Nanobody design review: Arabidopsis MIRO3

The target was mitochondrial Rho GTPase 3 (MIRO3) from Arabidopsis thaliana: RKVVQCFVFGPKNAGKSALLNQFIGRSYDDDSNNNNGSTDEHYAVNMVKEPGVISDTDKTLVLKEVRIKDDGFMLSKEALAACDVAIFIYDSSDEYSWNRAVDMLAEVATIAKDSGYVFPCLMVAAKTDLDPFPVAIQESTRVTQDIGIDAPIPISSKLGDVSNLFRKILTAAEN

The starting binder was a nanobody (VHH): QLQLQESGPGLVKPSETLSLTCTVSGGSISSGSYYWSWIRQPPGKGLEWIGHIWYSGRTYYNPSLKNRVTISVDTSKNQFSLKLSSVTAADTAVYYCARERIFMEYFDSRGQGTLVTVSS

The two are predicted to dock like this:
């Protein structure tokens, strides 16, 4: 399909909103509000050219920031049905941020497994312009190898770093 | 319907260990969607996060306290506990246990709190 739905997880202040802002060319807002209350979803939509492909068409990538304003809505198996790729962003300078992102990935993987969904999961190390927390590379290497996913993809505020992430997301979704 | 109840001694001598237990009813501590947290409020001050535990036993602690803090979970009793060692008068506070939604980073339930006084 030409549209890839990427769910964006990660703790507060890890860089989720900054990533969506850097992806800005078009933002998609779902005009249908949740009838249960004031639940908002944050989307960013743009076209991404596939690496190494000579094509007349690009893919549409939708980044969906997972936020829940109302305490009655939680991540559910129904919500994950639309997910093509999940990414988990953490602040590479903050060990708490890392630990929480790992826990989020583990819980998403559990819900997906219990529901029969299969989609790739990627770790994203944000704020790489800052010093990493002690043992960050050792911990991220060990954990990603143990769970069988690629090493975290680094990003910073520099323009080129973010474009490579979007292409890696599309590559993961094709497999 | 979820209820959290703190229990433990209200008075602790300096240099000893503060020990509290939170009993959870109306819900399971074994859910992966939640952290189980301890927070405190010293007299006349704001809330201070102490740390949390995930049902798997993974913990993370406030860096300013981490050398003195142990949080543990007992899933068979549906309880989690706080131990804070080497207390001083600065540790006098109302202590709360709380449930935090892992994806929202929001405490959606909190106990009524228990005052612990550190005094000779």
């Amino acid at each position: 399909r030409k549209v890839v739905q990427c769910f964006v997880f990660g703790p507060k202040n890890a860089g989720k909103s900054a990533l969506l802002n850097q992806f800005i060319g078009r933002s998609y807002d779902d005009d249908s509000n949740n009838n249960n209350g004031s639940t908002d979803e944050h989307y960013a939509v743009n076209m991404v050219k596939e690496p190494g492909v000579i094509s007349d068409t690009d893919k549409t990538l939708v980044l969906k920031e997972v936020r829940i304003k109302d305490d009655g809505f939680m991540l559910s198996k129904e919500a994950l049905a639309a997910c093509d790729v999940a990414i988990f962003i953490y602040d590479s300078s903050d060990e708490y941020s890392w630990n929480r992102a790992v826990d989020m990935l583990a819980e998403v993987a559990t819900i997906a497994k219990d529901s029969g969904y299969v989609f790739p999961c990627l770790m994203v190390a944000a704020k790489t312009d800052l010093d990493p927390f002690p043992v960050a590379i050792q911990e991220s290497t060990r954990v990603t190898q143990d769970i069988g996913i690629d090493a975290p993809i680094p990003i910073s505020s520099k323009l080129g770093d973010v474009s490579n992430l979007f292409r890696k997301i599309l590559t993961a979704a094709e497999n | 319907q979820l209820q959290l109840q703190e229990s433990g001694p209200g008075l602790v001598k300096p240099s000893e260990t503060l020990s509290l237990t939170c009993t959870v009813s109306g819900g399971s501590i074994s859910s992966g969607s939640y952290y189980w947290s301890w927070i405190r409020q010293p007299p006349g001050k704001g809330l201070e996060w102490i740390g949390h535990i995930w049902y798997s036993g993974r913990t993370y602690y406030n860096p300013s306290l981490k050398n003195r803090v142990t949080i543990s979970v007992d899933t068979s009793k549906n309880q989690f506990s706080l131990k804070l060692s080497s207390v001083t008068a600065a540790d006098t506070a109302v202590y709360y246990c709380a449930r935090e939604r892992i994806f929202m980073e929001y405490f959606d339930s909190r106990g009524q709190g228990t005052l612990v006084t550190v005094s000779s």

The site comprised a target helix bearing Tyr96, Asn99, Arg100, Asp103, Met104 and Glu107, a strand at Phe9, and loops around Lys12 and Ile68. In the starting model, the binder's CDR1 and CDR2 lay against the helix, while CDR3 reached from the helix to the loops. Numbering is sequential along each chain and follows no antibody scheme. Every structure and outcome here came from computation, and none was measured in an assay.

The first design, M104Y/Y106A, came out about level with the start in the prediction. In CDR3, binder Met104 had rested against target Ile68, which the tyrosine only grazed, and the alanine gave up a faint contact with target Asp71. Binder Arg101 gained hydrogen bonds to the target backbone at Lys69 and Gly72, while binder Glu105 lost its salt bridge to target Arg100. Gains and losses may have cancelled, and the start remained the working design.

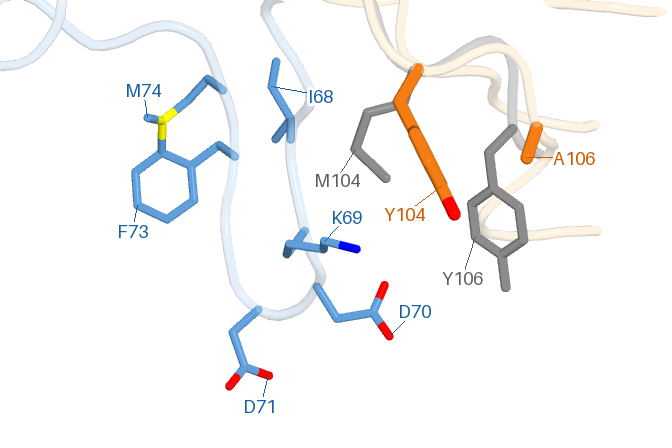
M104Y/Y106A near target Ile68, Asp71 and Met74, with old side chains gray, new ones orange and target residues blue. Throughout, dashed lines are the polar contacts of just the one model drawn; the text follows the consensus of the predictions, so the two can differ.

E105Y was predicted to bind far more weakly and was dropped. Glu105 in CDR3 had fitted against target Pro11, Lys12 and Arg100, hydrogen bonding with Lys12 and pairing its charge with Arg100. With tyrosine there, the binder could not be placed reliably. A bulky, neutral ring probably suited this basic patch much less than a carboxylate did.

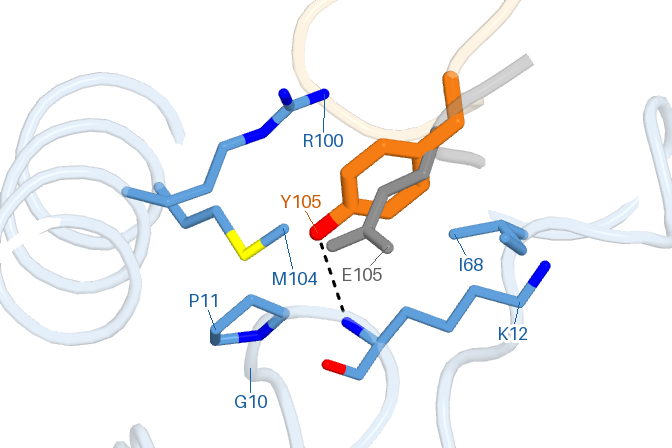
E105Y beside target Pro11, Lys12 and Arg100.

M104L was predicted to bind better and became the working design. The CDR3 leucine lay against target Ile68 just as methionine had, so the contacts did not explain the gain. A branched, less flexible side chain may have fitted that hydrophobic spot more readily.

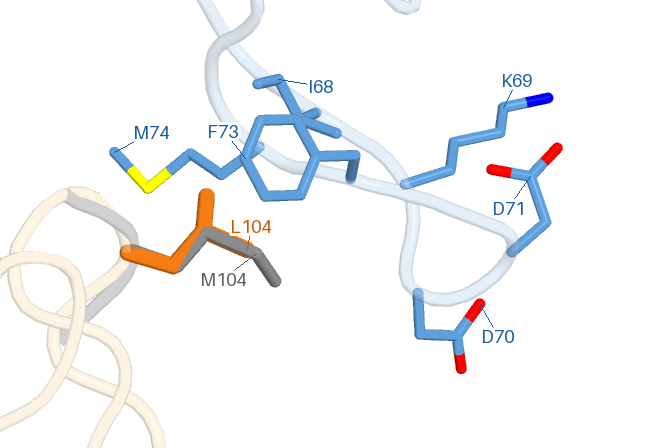
M104L near target Ile68, Phe73 and Met74.

W54N/R58L came out far behind in the prediction and was discarded. In CDR2, Trp54 had covered target Asp103 and Ala106, while Arg58 had hydrogen bonded to target Asn99 and formed a salt bridge with Asp103. The edited binder had no dependable pose. Losing both a broad ring and a complementary charge plausibly loosened its hold on the helix, though the two effects could not be separated.

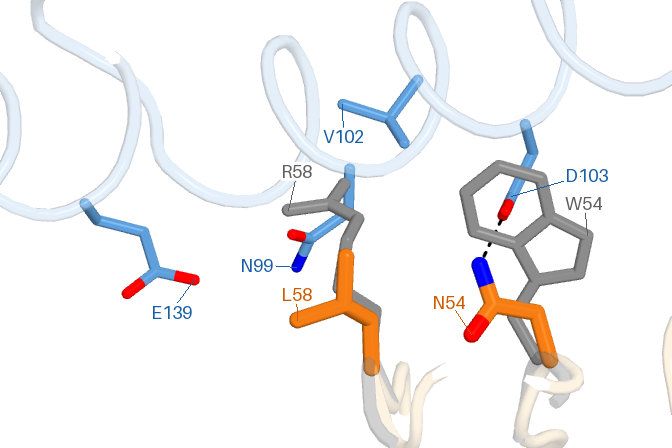
W54N/R58L with target Asn99, Val102, Asp103 and Glu139, the earlier binder superposed on this design's pose.

For S33M/E105Y, predicted binding was far worse, and neither edit was kept. Ser33 in CDR1 had only brushed target Glu107, whereas binder Glu105 had linked target Lys12 and Arg100. Again the placement was uncertain. E105Y alone had already caused a large drop, so this design said little about methionine at position 33.

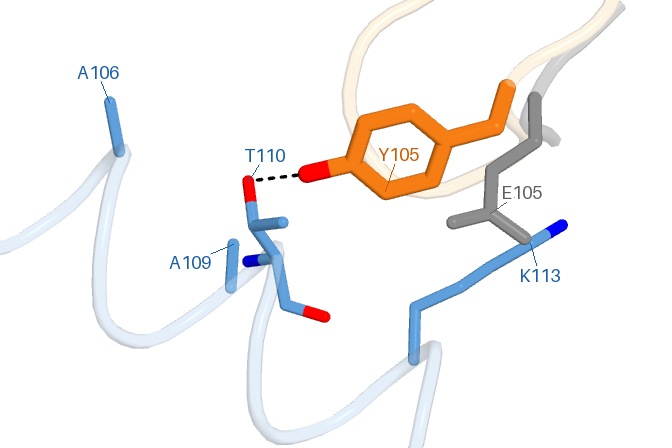
E105Y with target Ala106, Ala109, Thr110 and Lys113, the earlier binder superposed on this design's pose.

L104E/S109P left predicted binding about the same, so the working design stood. Binder Glu104 exchanged the leucine's contact with target Ile68 for contact with Met74, including a hydrogen bond to its backbone. Position 109 in CDR3 had no lasting contact as either residue. CDR1 picked up target Phe73, but the backbone of binder Glu105 lost its hydrogen bond to target Lys12.

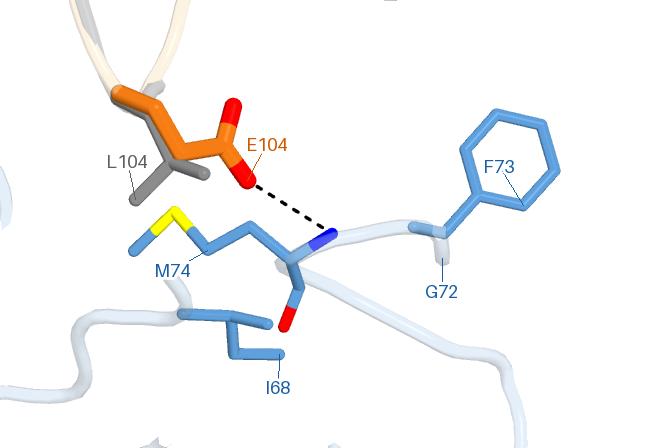
L104E among target Ile68, Gly72, Phe73 and Met74.

S31K/L104E was predicted to bind far more tightly, and both edits entered the working design. The contacts offered no clear reason. Position 31 in CDR1 had no steady partner before or after, binder Glu104 only skimmed target Lys12, Phe73 and Met74 where leucine had met Ile68, and binder Ile102 lost contact with target Asp103. Longer-range attraction between the lysine and acidic target residues was conceivable, but neither edit was tested alone.

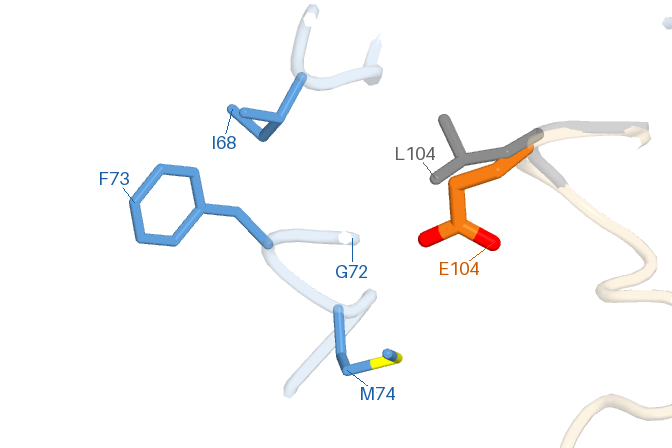
L104E with the target's Ile68, Gly72, Phe73 and Met74.

Y34F made no appreciable difference to the prediction and was not adopted. Neither ring at this CDR1 position engaged the target consistently, which suggested that the hydroxyl was dispensable. A new hydrogen bond from binder Glu104 to the backbone of target Phe73 brought no evident benefit.

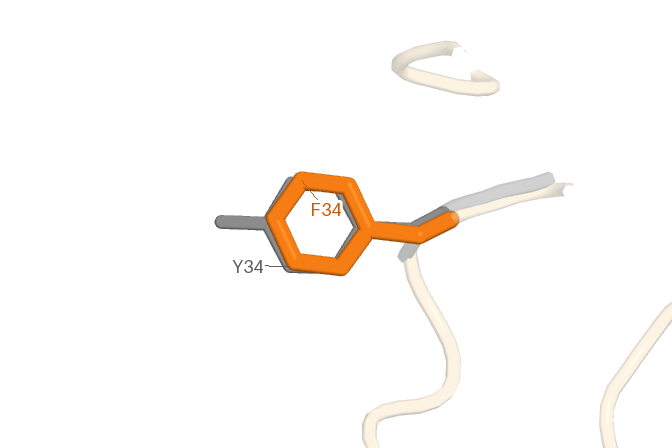
Y34F, with no target residue near enough to be drawn.

I102W fell far behind in the prediction and was set aside. Ile102 in CDR3 had hydrogen bonded through its backbone to target Arg100. With tryptophan the binder took a different pose, in which that residue met target Val102, Leu105, Ala106 and Ile147 and its backbone bonded to Lys113. The indole was probably too large for the original space against the helix.

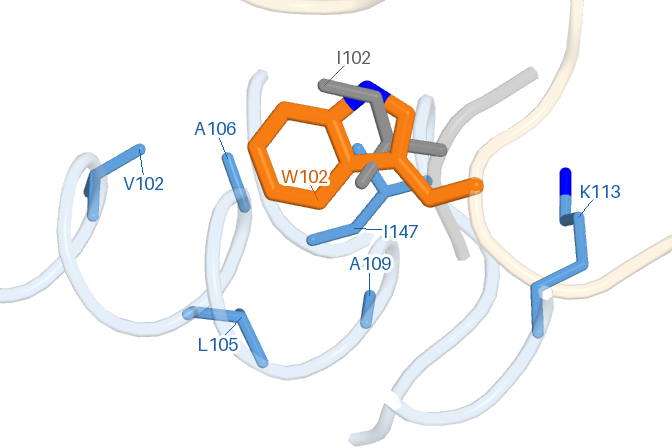
I102W with target Val102, Leu105, Ala106, Lys113 and Ile147, the earlier binder superposed on this design's pose.

I102M/Y106E came out ahead in the prediction and became the working design. Binder Met102 kept the backbone hydrogen bond to target Arg100 and also settled against target Asp103 and Met104. Binder Tyr106 had just reached target Gly72, while the glutamate found no steady partner, and binder Glu105 lost its salt bridge to target Arg100. A flexible, unbranched methionine may have followed the helix surface more closely, although its contribution was not isolated.

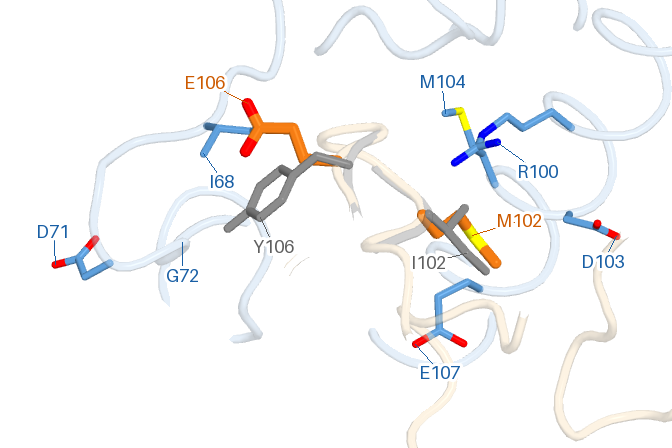
I102M/Y106E near target Gly72, Arg100, Asp103 and Met104.

K31S/Y34F was predicted to bind about as well as the working design, which stayed unchanged. Binder Phe34 now leaned on target Met74, and position 31 remained without a stable contact. That the lysine could go at no apparent cost argued against its being essential, at least alongside Phe34.

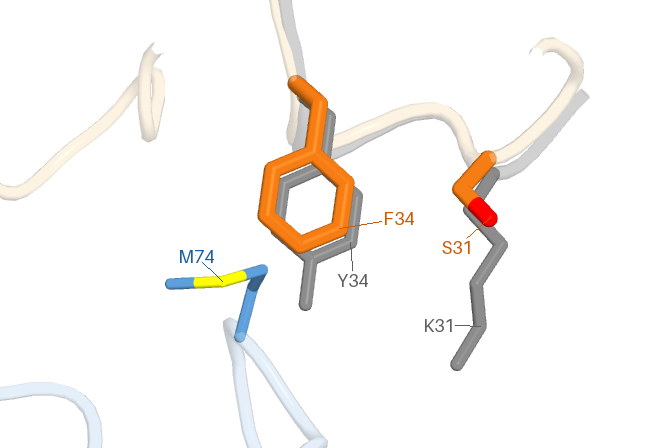
K31S/Y34F with target Met74.

G32N/W54Y was predicted to bind worse and was not kept. In CDR1, Asn32 reached target Phe73 and Glu107, where glycine had only grazed Glu107. Binder Tyr54 hydrogen bonded to target Glu107 but gave up the tryptophan's coverage of Asp103 and Ala106. Binder Trp49 and His52 also came away from target Tyr96, and binder Arg58 lost its bond to the target backbone at Asn99. Either edit could have unseated CDR2.

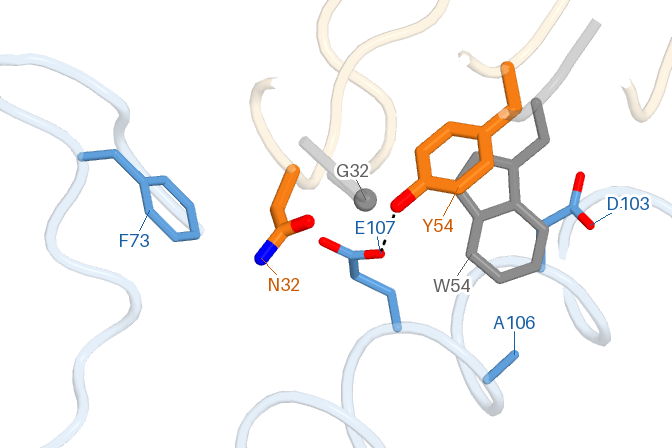
G32N/W54Y near target Phe73, Asp103, Ala106 and Glu107.

With G32Y, the binder came out behind in the prediction, and glycine was retained. The tyrosine extended well past glycine's faint contact, lying along target Glu107, Thr110 and Ile111 and hydrogen bonding to Asp114. However, binder Arg58 again lost its bond to the backbone of target Asn99, and binder Tyr60 left target Glu95. A side chain at position 32 seemed to gain contacts at one end of the helix at the expense of the other.

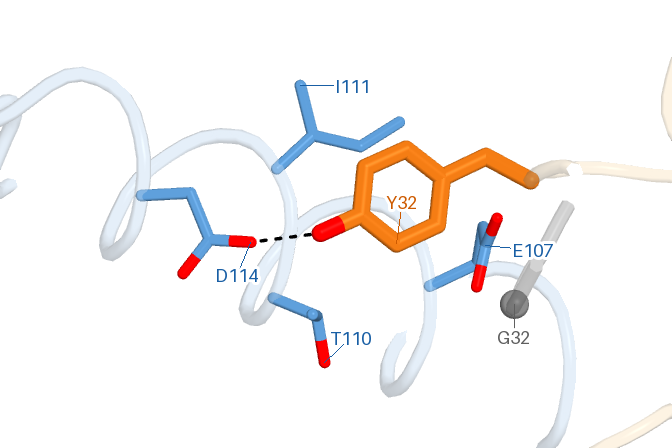
G32Y beside target Glu107, Thr110, Ile111 and Asp114.

K31S/E104D/E106Y was roughly even in the prediction and was not carried forward. Binder Asp104 met target Ile68 as the glutamate had, and position 106 stayed without a regular partner. Binder Ser31 brushed target Met74, and binder Tyr34 came to rest against it. The edited positions appeared tolerant, though offsetting effects could not be excluded.

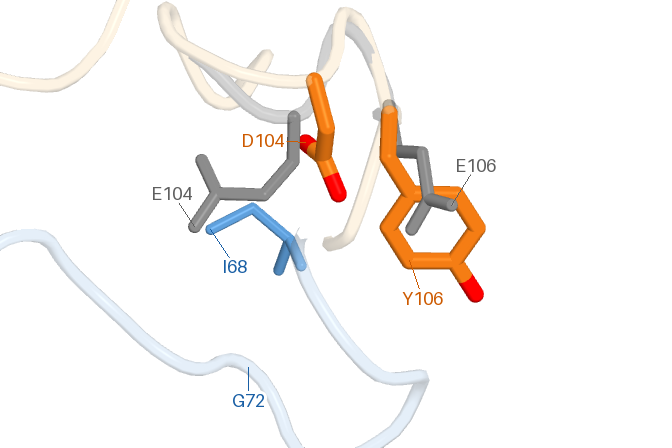
E104D/E106Y near target Ileu68 and Gly72.

The best design overall carried S31K/I102M/M104E/Y106E and was predicted, with a confident interface, to bind far better than the start: QLQLQESGPGLVKPSETLSLTCTVSGGSISKGSYYWSWIRQPPGKGLEWIGHIWYSGRTYYNPSLKNRVTISVDTSKNQFSLKLSSVTAADTAVYYCARERMFEEEFDSRGQGTLVTVSS

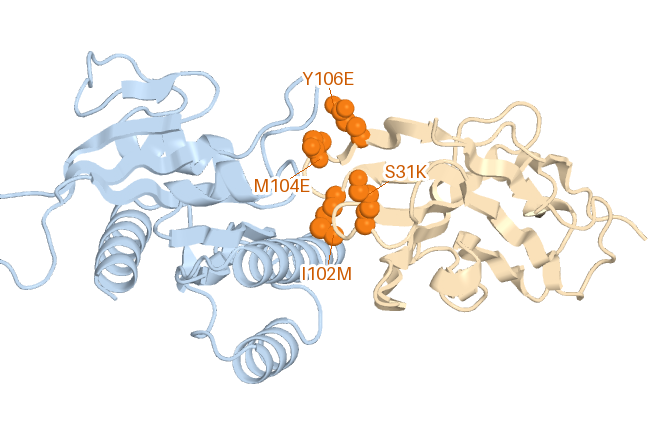
The whole final complex, with the target pale blue, the binder pale orange and side chains that differ from the start as orange spheres.

Taken together, the predictions favored a binder seated along the target helix, with CDR3 spanning to the Lys12 loop. They favored keeping the broad ring of binder Trp54 over target Asp103 and Ala106, together with the positive charge of binder Arg58 at Asn99 and Asp103. In CDR3 they preferred a medium-sized hydrophobic residue at 102, with methionine in the best design, and glutamate at 105, whose hydrogen bonds with target Lys12 persisted after its salt bridge was gone.

Several unedited binder residues also carried the modelled interface. Phe103 sat among target Phe9, Leu75, Met104 and Val108, Glu100 paired with target Arg100, Tyr35 bonded to target Asp103, and the aromatic Trp49, His52 and Tyr60 gathered around target Tyr96. Binder positions 31, 34, 104 and 106 accepted more than one side chain and looked the safest to vary. The predictions argued against tyrosine at 105, tryptophan at 102, stripping the ring and charge from 54 and 58, and probably any enlargement of Gly32, where added contacts came with a poorer seat for CDR2.